User: How does an antibody grip a surface where charged and greasy side chains sit side by side? My target is arsenate reductase from Aphanomyces, and my binder is an antibody Fv.

Target: MPTATVYLNFGCGTCRKAHDLLTAYMADPTNPKLDLTIVEYVKTKLDVATIKSLLSLLFPEDPSPSPLLMMRTTSEEFRTLKLDALDPVADREALIEAMSVEPLLIARPIFVKDGRAIIARPHDRLYELLKADYTRDEPHPVDDYC

Starting binder: VH: EVKLHQSGAELVNPGASVKISCKAPGYLFEFYPMEWVKQRPGHGLEWIGEILPVIDFINYNEKFKDKATFTADTSSNTAYMQLSSLTSDDSAVYYCAKHQFRYWGQGTTVTVSS VL: DIELTQSPSSMYASLGERVTITCKASQDVNDLVNWFQQKPGKSPKTLIYHSDILLDGVPSRFSGSGSGQDYSLIISSLEFEDMGIYYCLQLNSPPLTFGGGTKLELK

Predicted starting complex, target first:
């Protein structure tokens, strides 16, 4: 049974939509079986090693992806911690450390399957990893509801 | 048809505790939050909180965090809400709900008397 | 907390009439709005989830629409069994919150 992990925050509407999609997918007998692990990462926090792993899985073509690519840069937490003043290259480790201390900085949901990851915003991006022939005809808009 | 079955009506003394149960179909139980709701005339509907049994994740409405305690028993597909230190303000109908409020239990009336 | 304001709070309508009930959220709720009906002495019955998706077994005369902060429940042709109180609910951000209800009565 293929294993997958979703990192989500139930305080977030996009995460609630993603959760609903995944559970409906698992309940449909015509879909491949999925062994889903749910991580409510705001409660558990994510360590630096996990954040680095997710960053590399999210952007596999980039040998050194910016931590900002997986961060909620419009959030109150980002502003309060003054992270907009940091240089994303010189201060790379500081940005990663900030996510490990303040999990609300992390873009969500993050779905990991078969050595790939996506930020499921909007939530139907989950199909990029669940369906072999899934494509969207339009660019995914940035969604900052949470 | 999806059925959520709640425990029966409770008549309890002030200061006591009560534990309400809600049984769900097994396929809905582990991976969907169980929601809990309070309804009183003149106060509308109030969300008490939710529990996701598969990871024992609990989210209380701040208003109820010192009143309600959620537990879940996956072996019986039953979730529980305990209400503590009961007062007349706790007299209400309490509902469970599942699958992002698609399905509701039948309600449990709690009456707090002297 | 996200406030949901339903309009009207009560109304009278005739059989066969088109009925529209609105729900305005104090902020964008990402289409995560459910509509449910409650009859006296009964438990709630969900009609619409995620703004516009009709729950299985609900008559097709019910529909939902809206986005952002503004949502509507529509009954295309009122039937006698549709009397009751209708509520909206937002599921976007805890605490999850409910509208004040709309009481629908036969004229």
């Amino acid at each position: 049974m293929p294993t997958a992990t979703v990192y989500l925050n139930f305080g977030c509407g996009t995460c609630r939509k993603a959760h609903d999609l995944l559970t409906a997918y698992m309940a449909d007998p015509t879909n491949p079986k999925l062994d889903l692990t749910i991580v409510e990462y705001v409660k558990t926090k994510l360590d630096v090693a996990t954040i680095k792993s997710l960053l590399s899985l999210l952007f596999p073509e980039d040998p050194s992806p910016s931590p900002l690519l997986m961060m909620r840069t419009t959030s109150e937490e980002f502003r309060t911690l003054k992270l907009d003043a940091l240089d994303p290259v010189a201060d790379r480790e500081a940005l990663i450390e900030a996510m490990s201390v303040e999990p609300l900085l992390i873009a969500r949901p993050i779905f990991v399957k078969d050595g790939r990851a996506i930020i499921a915003r909007p939530h139907d991006r989950l199909y990029e990893l669940l369906k072999a022939d899934y494509t969207r005809d339009e660019p995914h808009p940035v969604d900052d509801y949470c | 048809e999806v059925k959520l079955h709640q425990s029966g009506a409770e008549l309890v003394n002030p200061g006591a505790s009560v534990k309400i149960s809600c049984k769900a179909p097994g396929y809905l139980f582990e991976f969907y939050p169980m929601e809990w709701v309070k309804q009183r005339p003149g106060h509308g509907l109030e969300w008490i909180g939710e529990i996701l049994p598969v990871i024992d994740f609990i989210n209380y409405n701040e208003k109820f965090k010192d009143k309600a305690t959620f537990t879940a028993d996956t072996s019986s597909n039953t979730a529980y809400m305990q209400l503590s230190s009961l007062t007349s303000d706790d007299s209400a109908v309490y509902y469970c709900a599942k699958h992002q409020f698609r399905y509701w239990g039948q309600g449990t009336t709690v009456t707090v008397s002297s | 907390d996200i406030e949901l304001t339903q309009s009207p709070s009560s109304m009278y309508a005739s059989l066969g009439e088109r009925v529209t009930i609105t729900c305005k959220a104090s902020q964008d709720v990402n289409d995560l709005v459910n509509w449910f009906q409650q009859k006296p002495g009964k438990s709630p019955k969900t009609l619409i989830y995620h703004s516009d998706i009709l729950l299985d077994g609900v008559p097709s005369r019910f529909s939902g629409s809206g986005s952002g902060q503004d949502y509507s429940l529509i009954i295309s042709s009122l039937e006698f069994e549709d009397m009751g109180i209708y509520y909206c609910l937002q599921l976007n951000s805890p605490p999850l919150t409910f509208g004040g209800g709309t009481k629908l009565e036969l004229k």

Advisor: It has to cover the nonpolar groups while finding partners for the charges it shields from water. Here a target helix presents Arg16, Lys17 and Asp20, near the hydrophobic Phe10, Met26 and Ile38. HC and LC mark the binder's heavy and light chains, each numbered sequentially rather than by an antibody scheme. All structures and binding effects here are computed and would need confirming by experiment.

User: LC Asp28 lies against target Tyr145 and hydrogen-bonds to it. Say what LC D28E does to the interaction.

Advisor: It is predicted to loosen the interaction greatly compared with the starting design. Glutamate keeps the charge and adds only a methylene, but the model finds no reliable binding arrangement, so contacts cannot explain the loss.

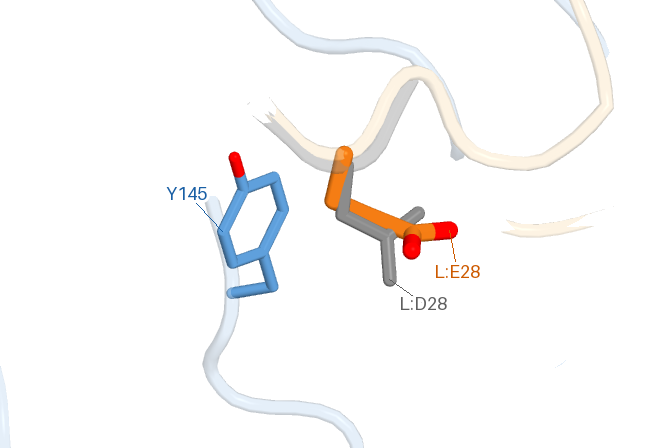
LC D28E beside target Tyr145, with the old side chain gray, the new one orange and the target blue. Throughout, dashed lines are the polar contacts of just the one model drawn; the text counts only contacts that most of the models share.

User: HC Phe57 rests on target Phe10, Glu40 and Lys43. LC Asn30 touches target Tyr145, and its backbone hydrogen-bonds to Lys17. Should I prioritize HC F57R/LC N30Y?

Advisor: No, deprioritize it; predicted binding falls sharply. The complex is too uncertain to read. Putting a charge beside target Phe10 or crowding the light-chain loop could each be costly, but this design cannot separate them.

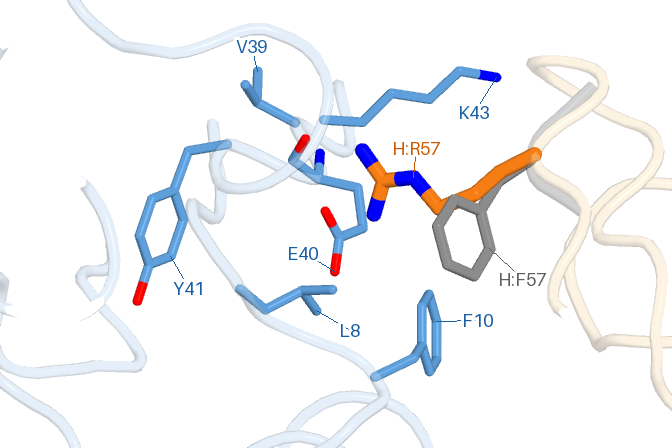
HC F57R laid onto the earlier pose, near target Phe10, Glu40 and Lys43.

User: What's the likely effect of HC D56I/LC D31Y?

Advisor: HC Asp56 has no lasting target contact, and LC Asp31 only grazes target Lys17. Even so, a large loss in binding is predicted, with no dependable pose. Both mutations trade an acid for a bulkier neutral group, but the cause is unclear. The starting design remains the best so far.

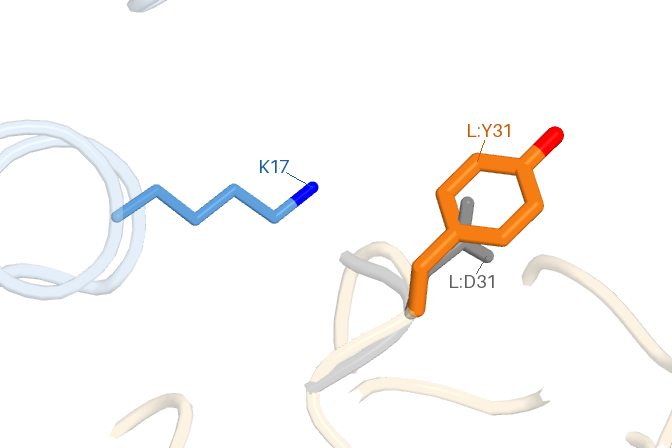
LC D31Y laid onto the earlier pose, beside target Lys17.

User: HC His99 hydrogen-bonds to target Asp20. I was wondering whether HC H99D makes this a weaker binder.

Advisor: Not weaker; predicted to be far stronger, in fact. The contacts don't explain it: the new aspartate sits near target Asp20, where like charges should repel. Hydrogen bonds from HC Tyr32 to target Thr23 and from the LC Leu91 backbone to target Arg16 also disappear. HC H99D is carried forward in the best design so far.

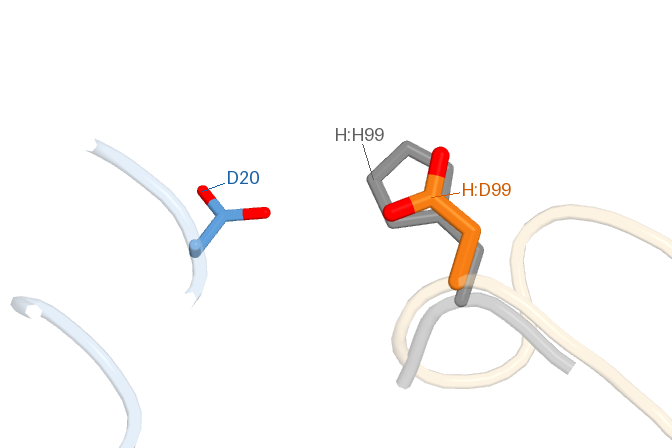
HC H99D next to target Asp20.

User: Building on that design, say what HC L52V does to the interaction.

Advisor: HC Leu52 nestles against target Phe10 and Ile38, and shortening it loosens the modelled interaction considerably. Valine reaches Phe10 but not Ile38, and HC Phe31 loses touch with target Leu36. The shorter, beta-branched side chain may fit this hydrophobic patch less well overall.

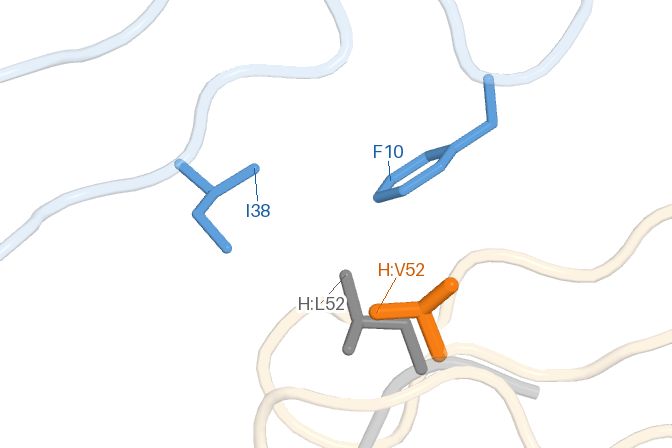
HC L52V with target Phe10 and Ile38.

User: LC Asn30 now hydrogen-bonds to target Lys17 through both side chain and backbone, and still touches Tyr145. LC Asn92 bonds backbone to backbone with target Gly13. Should I prioritize LC N30T/N92Y?

Advisor: No; binding is expected to drop steeply. No trustworthy pose emerges. Threonine may miss the lysine, or tyrosine may be too bulky where the backbones meet, but neither mutation can be blamed individually.

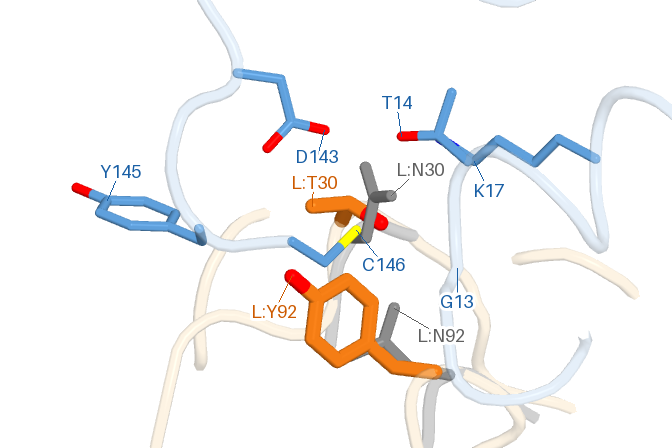
LC N30T/N92Y near target Gly13, Thr14, Lys17 and Tyr145.

User: Given those contacts of LC Asn30 with target Lys17 and Tyr145, what's the likely effect of LC N30D?

Advisor: Likely no real change in computed binding. Aspartate keeps the backbone bond and forms a salt bridge with Lys17, while LC Leu91 regains its bond to target Arg16. However, the new charge lies near target Asp144, and LC Asp28 lets go of Tyr145. Gains and losses may cancel, and the mutation is not kept.

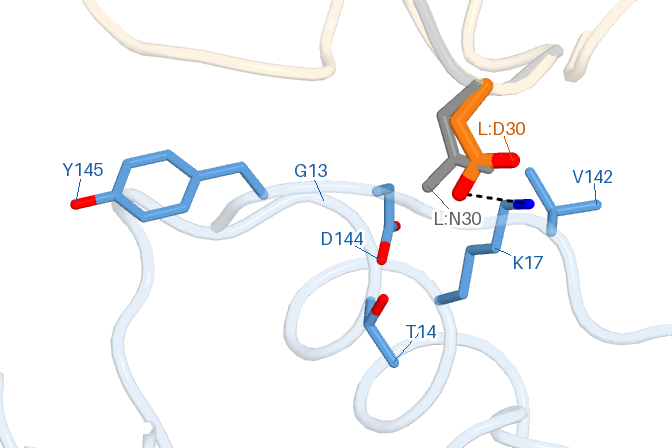
LC N30D among target Lys17, Asp144 and Tyr145.

User: LC Asp31 just brushes target Lys17. Might you tell me whether LC D31E weakens the binder?

Advisor: Not weaker, just equivalent in the prediction. Glutamate still hardly reaches the lysine, so its extra length seems to buy nothing. The LC Leu91 backbone bond to target Arg16 returns here too, without evident benefit. LC Asp31 stays.

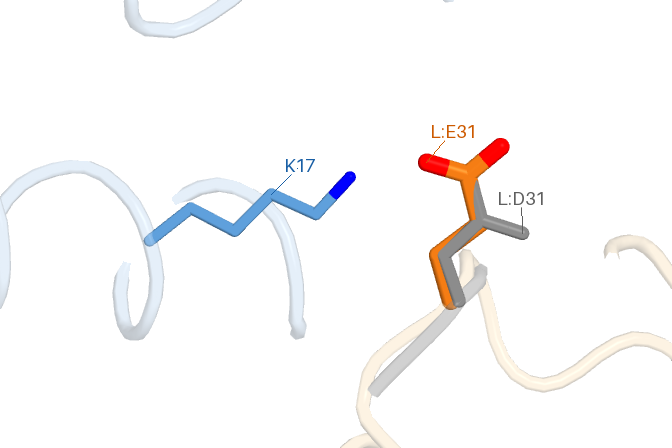
LC D31E beside target Lys17.

User: In the best design so far, HC Phe57 leans on target Phe10 and Glu40. Say what HC F57I does to the interaction.

Advisor: It loosens the predicted interaction severely. Isoleucine touches target Glu40 and Lys43 but leaves Phe10, and HC Gln100 slips off target Asp20. New hydrogen bonds, from HC Asn59 and the HC Ile58 backbone to target Lys43 and from LC Tyr49 to Asp20, do not compensate. Covering Phe10 appears to be worth more than these polar contacts.

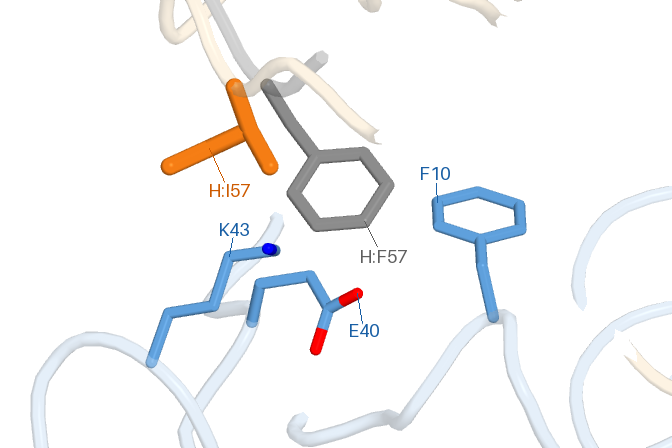
HC F57I with target Phe10, Glu40 and Lys43.

User: LC Leu32 sits against target Gly13 and Lys17. Should I prioritize LC L32F when choosing which binders to make?

Advisor: No, deprioritize it; computed binding falls a long way. The binder cannot be placed with confidence. A rigid aromatic ring may be too large for a spot so close to the target helix.

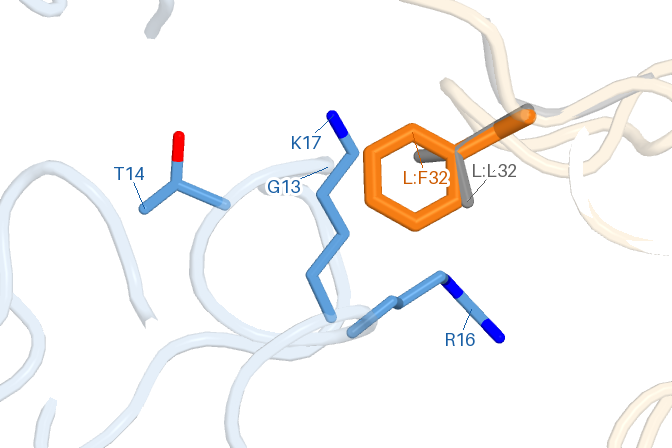
LC L32F laid onto the earlier pose, by target Gly13, Thr14, Arg16 and Lys17.

User: What's the likely effect of LC L32D, replacing that same leucine on target Gly13 and Lys17?

Advisor: Likely a large loss in predicted binding. Aspartate forms a salt bridge with Lys17, and HC Glu35 gains one with target Arg16, but the Gly13 contact goes. LC Asn30 also loses its side-chain bond to Lys17, while HC Phe31 and Leu52 part from target Leu36 and Ile38, respectively. Together with the phenylalanine result, this suggests the position needs a medium-sized nonpolar side chain.

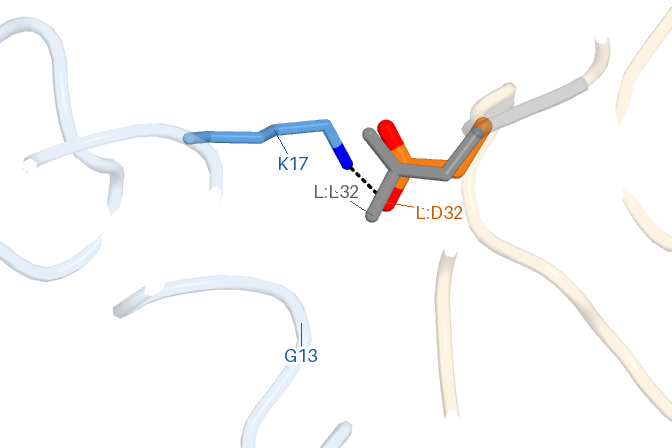
LC L32D with target Gly13 and Lys17.

User: HC Met34 makes no consistent target contact, and HC Arg102 forms a salt bridge with target Asp20. I was wondering whether HC M34I/R102K gives a weaker binder.

Advisor: Not weaker; the prediction is stronger, in fact. Lysine keeps the salt bridge, and isoleucine stays out of the interface. HC Leu28 now meets target Met26 and Ala27, and HC Glu50 meets target Phe10, although HC Leu52 leaves target Ile38 and HC Gln100 leaves Asp20. The loops may settle more favorably, but neither mutation can take the credit alone. Both join the best design so far.

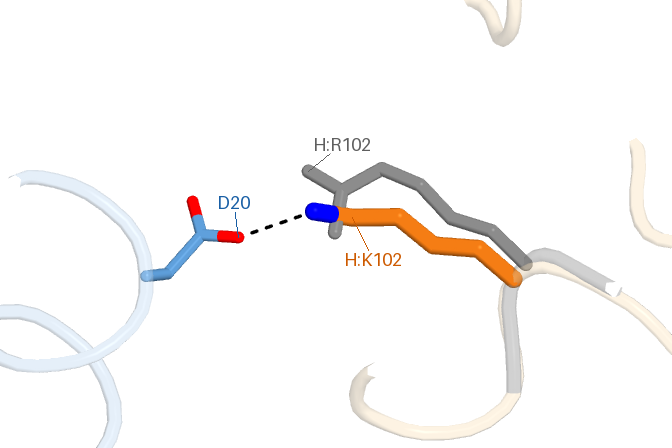
HC R102K next to target Asp20.

User: HC Phe57 still contacts target Phe10 and Glu40, while HC Gln100 lies along target Arg16 and hydrogen-bonds to its backbone. Say what HC F57N/Q100W does to the interaction.

Advisor: Nothing notable; the modelled interaction holds. Asparagine hydrogen-bonds to target Lys43. Tryptophan spreads over target Phe10, Arg16, His19 and Asp20, with a hydrogen bond to His19, while HC Pro33 and Glu50 come off Phe10. Its ring may replace the lost cover on Phe10, which would explain the contrast with HC F57I. The pair is not carried forward.

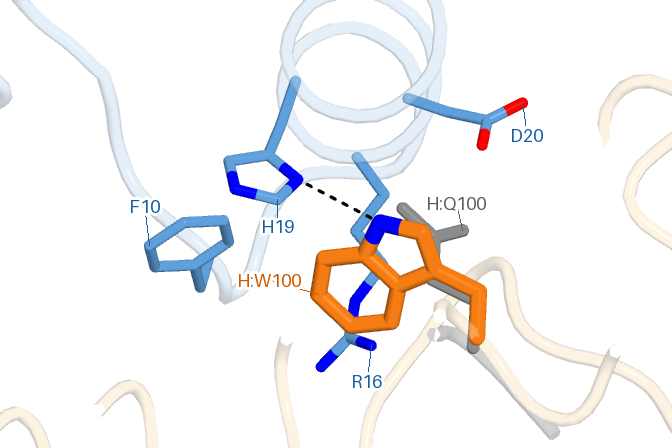
HC Q100W among target Phe10, Arg16, His19 and Asp20.

User: Should I prioritize LC L91G?

Advisor: In the best design so far, the LC Leu91 backbone hydrogen-bonds to target Arg16. There is no particular reason to favor the mutation; predicted binding is about the same. Glycine barely reaches Arg16, suggesting that this bond, which comes and goes between designs, contributes little. Leucine stays.

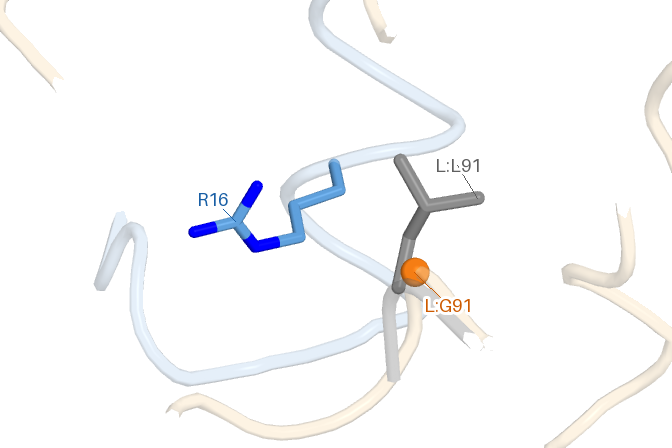
LC L91G beside target Arg16.

User: HC Phe31 fits against target Met26, Leu36 and Ile38, and its backbone hydrogen-bonds to His19. What's the likely effect of HC F31Y?

Advisor: Likely no real change, by the prediction. Tyrosine preserves those contacts and adds a hydrogen bond to the target Leu36 backbone. That bond may only repay the cost of taking the hydroxyl out of water. Phenylalanine is retained.

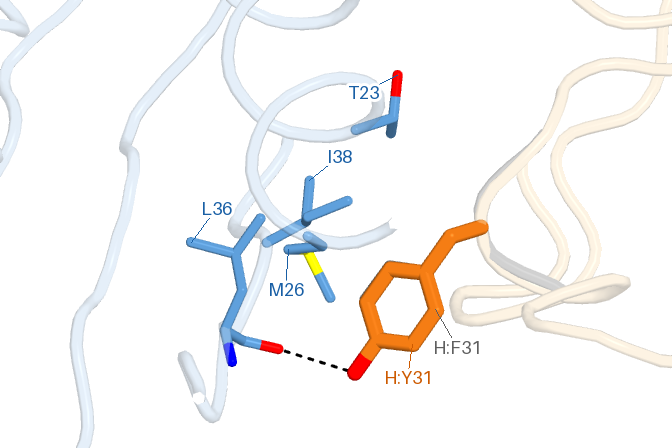
HC F31Y with target Thr23, Met26, Leu36 and Ile38.

User: HC Tyr27 touches target Ala27, and LC Asn30 still engages target Lys17 and Tyr145. Could you tell me whether HC Y27R/LC N30D makes a weaker binder?

Advisor: Not weaker, just equivalent as modelled. Arginine hydrogen-bonds to the target Met26 backbone, and aspartate again pairs with Lys17. Meanwhile LC Asp28 releases Tyr145 and HC Glu50 leaves target Phe10. It looks like another even trade, and neither mutation is kept.

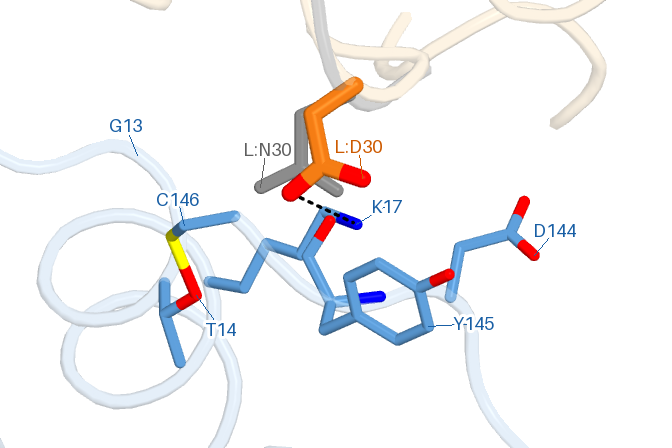
LC N30D near target Lys17, Asp144 and Tyr145.

User: HC Pro33 rests against target Phe10 and His19. Say what HC P33F does to the interaction.

Advisor: It is predicted to tighten the interaction. Phenylalanine touches the same target residues, plausibly offering their rings a broader surface. HC Gln100 shifts its packing from target Arg16 to Asp20, while HC Glu50 and Ile55 lose contact with target Phe10 and Glu40, respectively. The mutation is kept.

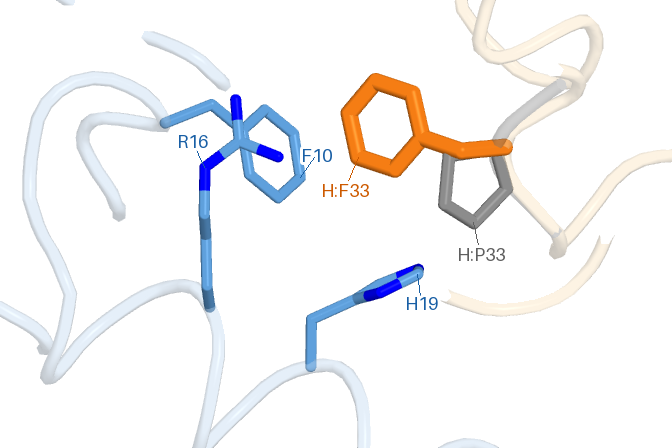
HC P33F with target Phe10, Arg16 and His19.

User: Which design comes out best overall?

Advisor: The one carrying HC P33F/M34I/H99D/R102K, with the light chain unchanged. It is predicted to bind far better than the start, and its interface is modelled with confidence.

Its sequence: VH: EVKLHQSGAELVNPGASVKISCKAPGYLFEFYFIEWVKQRPGHGLEWIGEILPVIDFINYNEKFKDKATFTADTSSNTAYMQLSSLTSDDSAVYYCAKDQFKYWGQGTTVTVSS VL: DIELTQSPSSMYASLGERVTITCKASQDVNDLVNWFQQKPGKSPKTLIYHSDILLDGVPSRFSGSGSGQDYSLIISSLEFEDMGIYYCLQLNSPPLTFGGGTKLELK

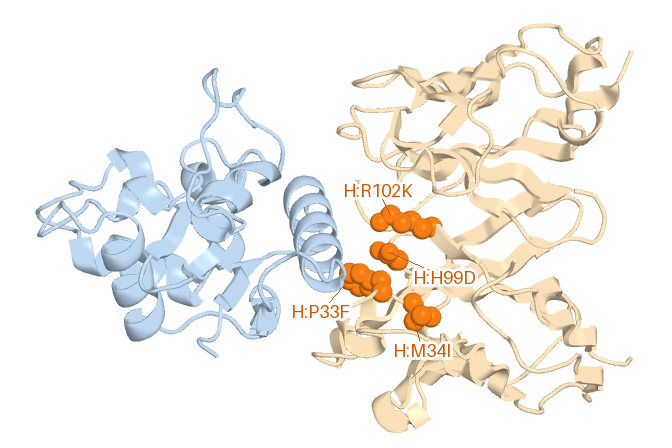
The whole final complex, with the target pale blue, the binder pale orange and the side chains that differ from the start as orange spheres.

User: So what does this target want from a binder?

Advisor: The predictions favor generous hydrophobic cover from the heavy chain. Target Phe10 is met by aromatic HC Phe33 and Phe57 together with HC Leu52. The target's Met26, Leu36 and Ile38 patch takes either phenylalanine or tyrosine at HC 31, flanked by HC Leu28 and Ile55.

Along the charged helix, the favored design pairs HC Glu50 with target Arg16 and HC Lys102 with target Asp20. Aspartate is strongly preferred over histidine at HC 99, for reasons the contacts leave open. On the light chain, the predictions favor leucine at LC 32 against target Gly13 and Lys17, asparagine or aspartate at LC 30 for that lysine, and aspartate over glutamate at LC 28.

They argue against shortening HC Leu52 to valine, removing the HC Phe57 ring without other cover for target Phe10, and putting a ring or an acid at LC 32. An extra hydrogen bond or salt bridge is not enough to raise predicted binding here, especially when it costs nonpolar packing.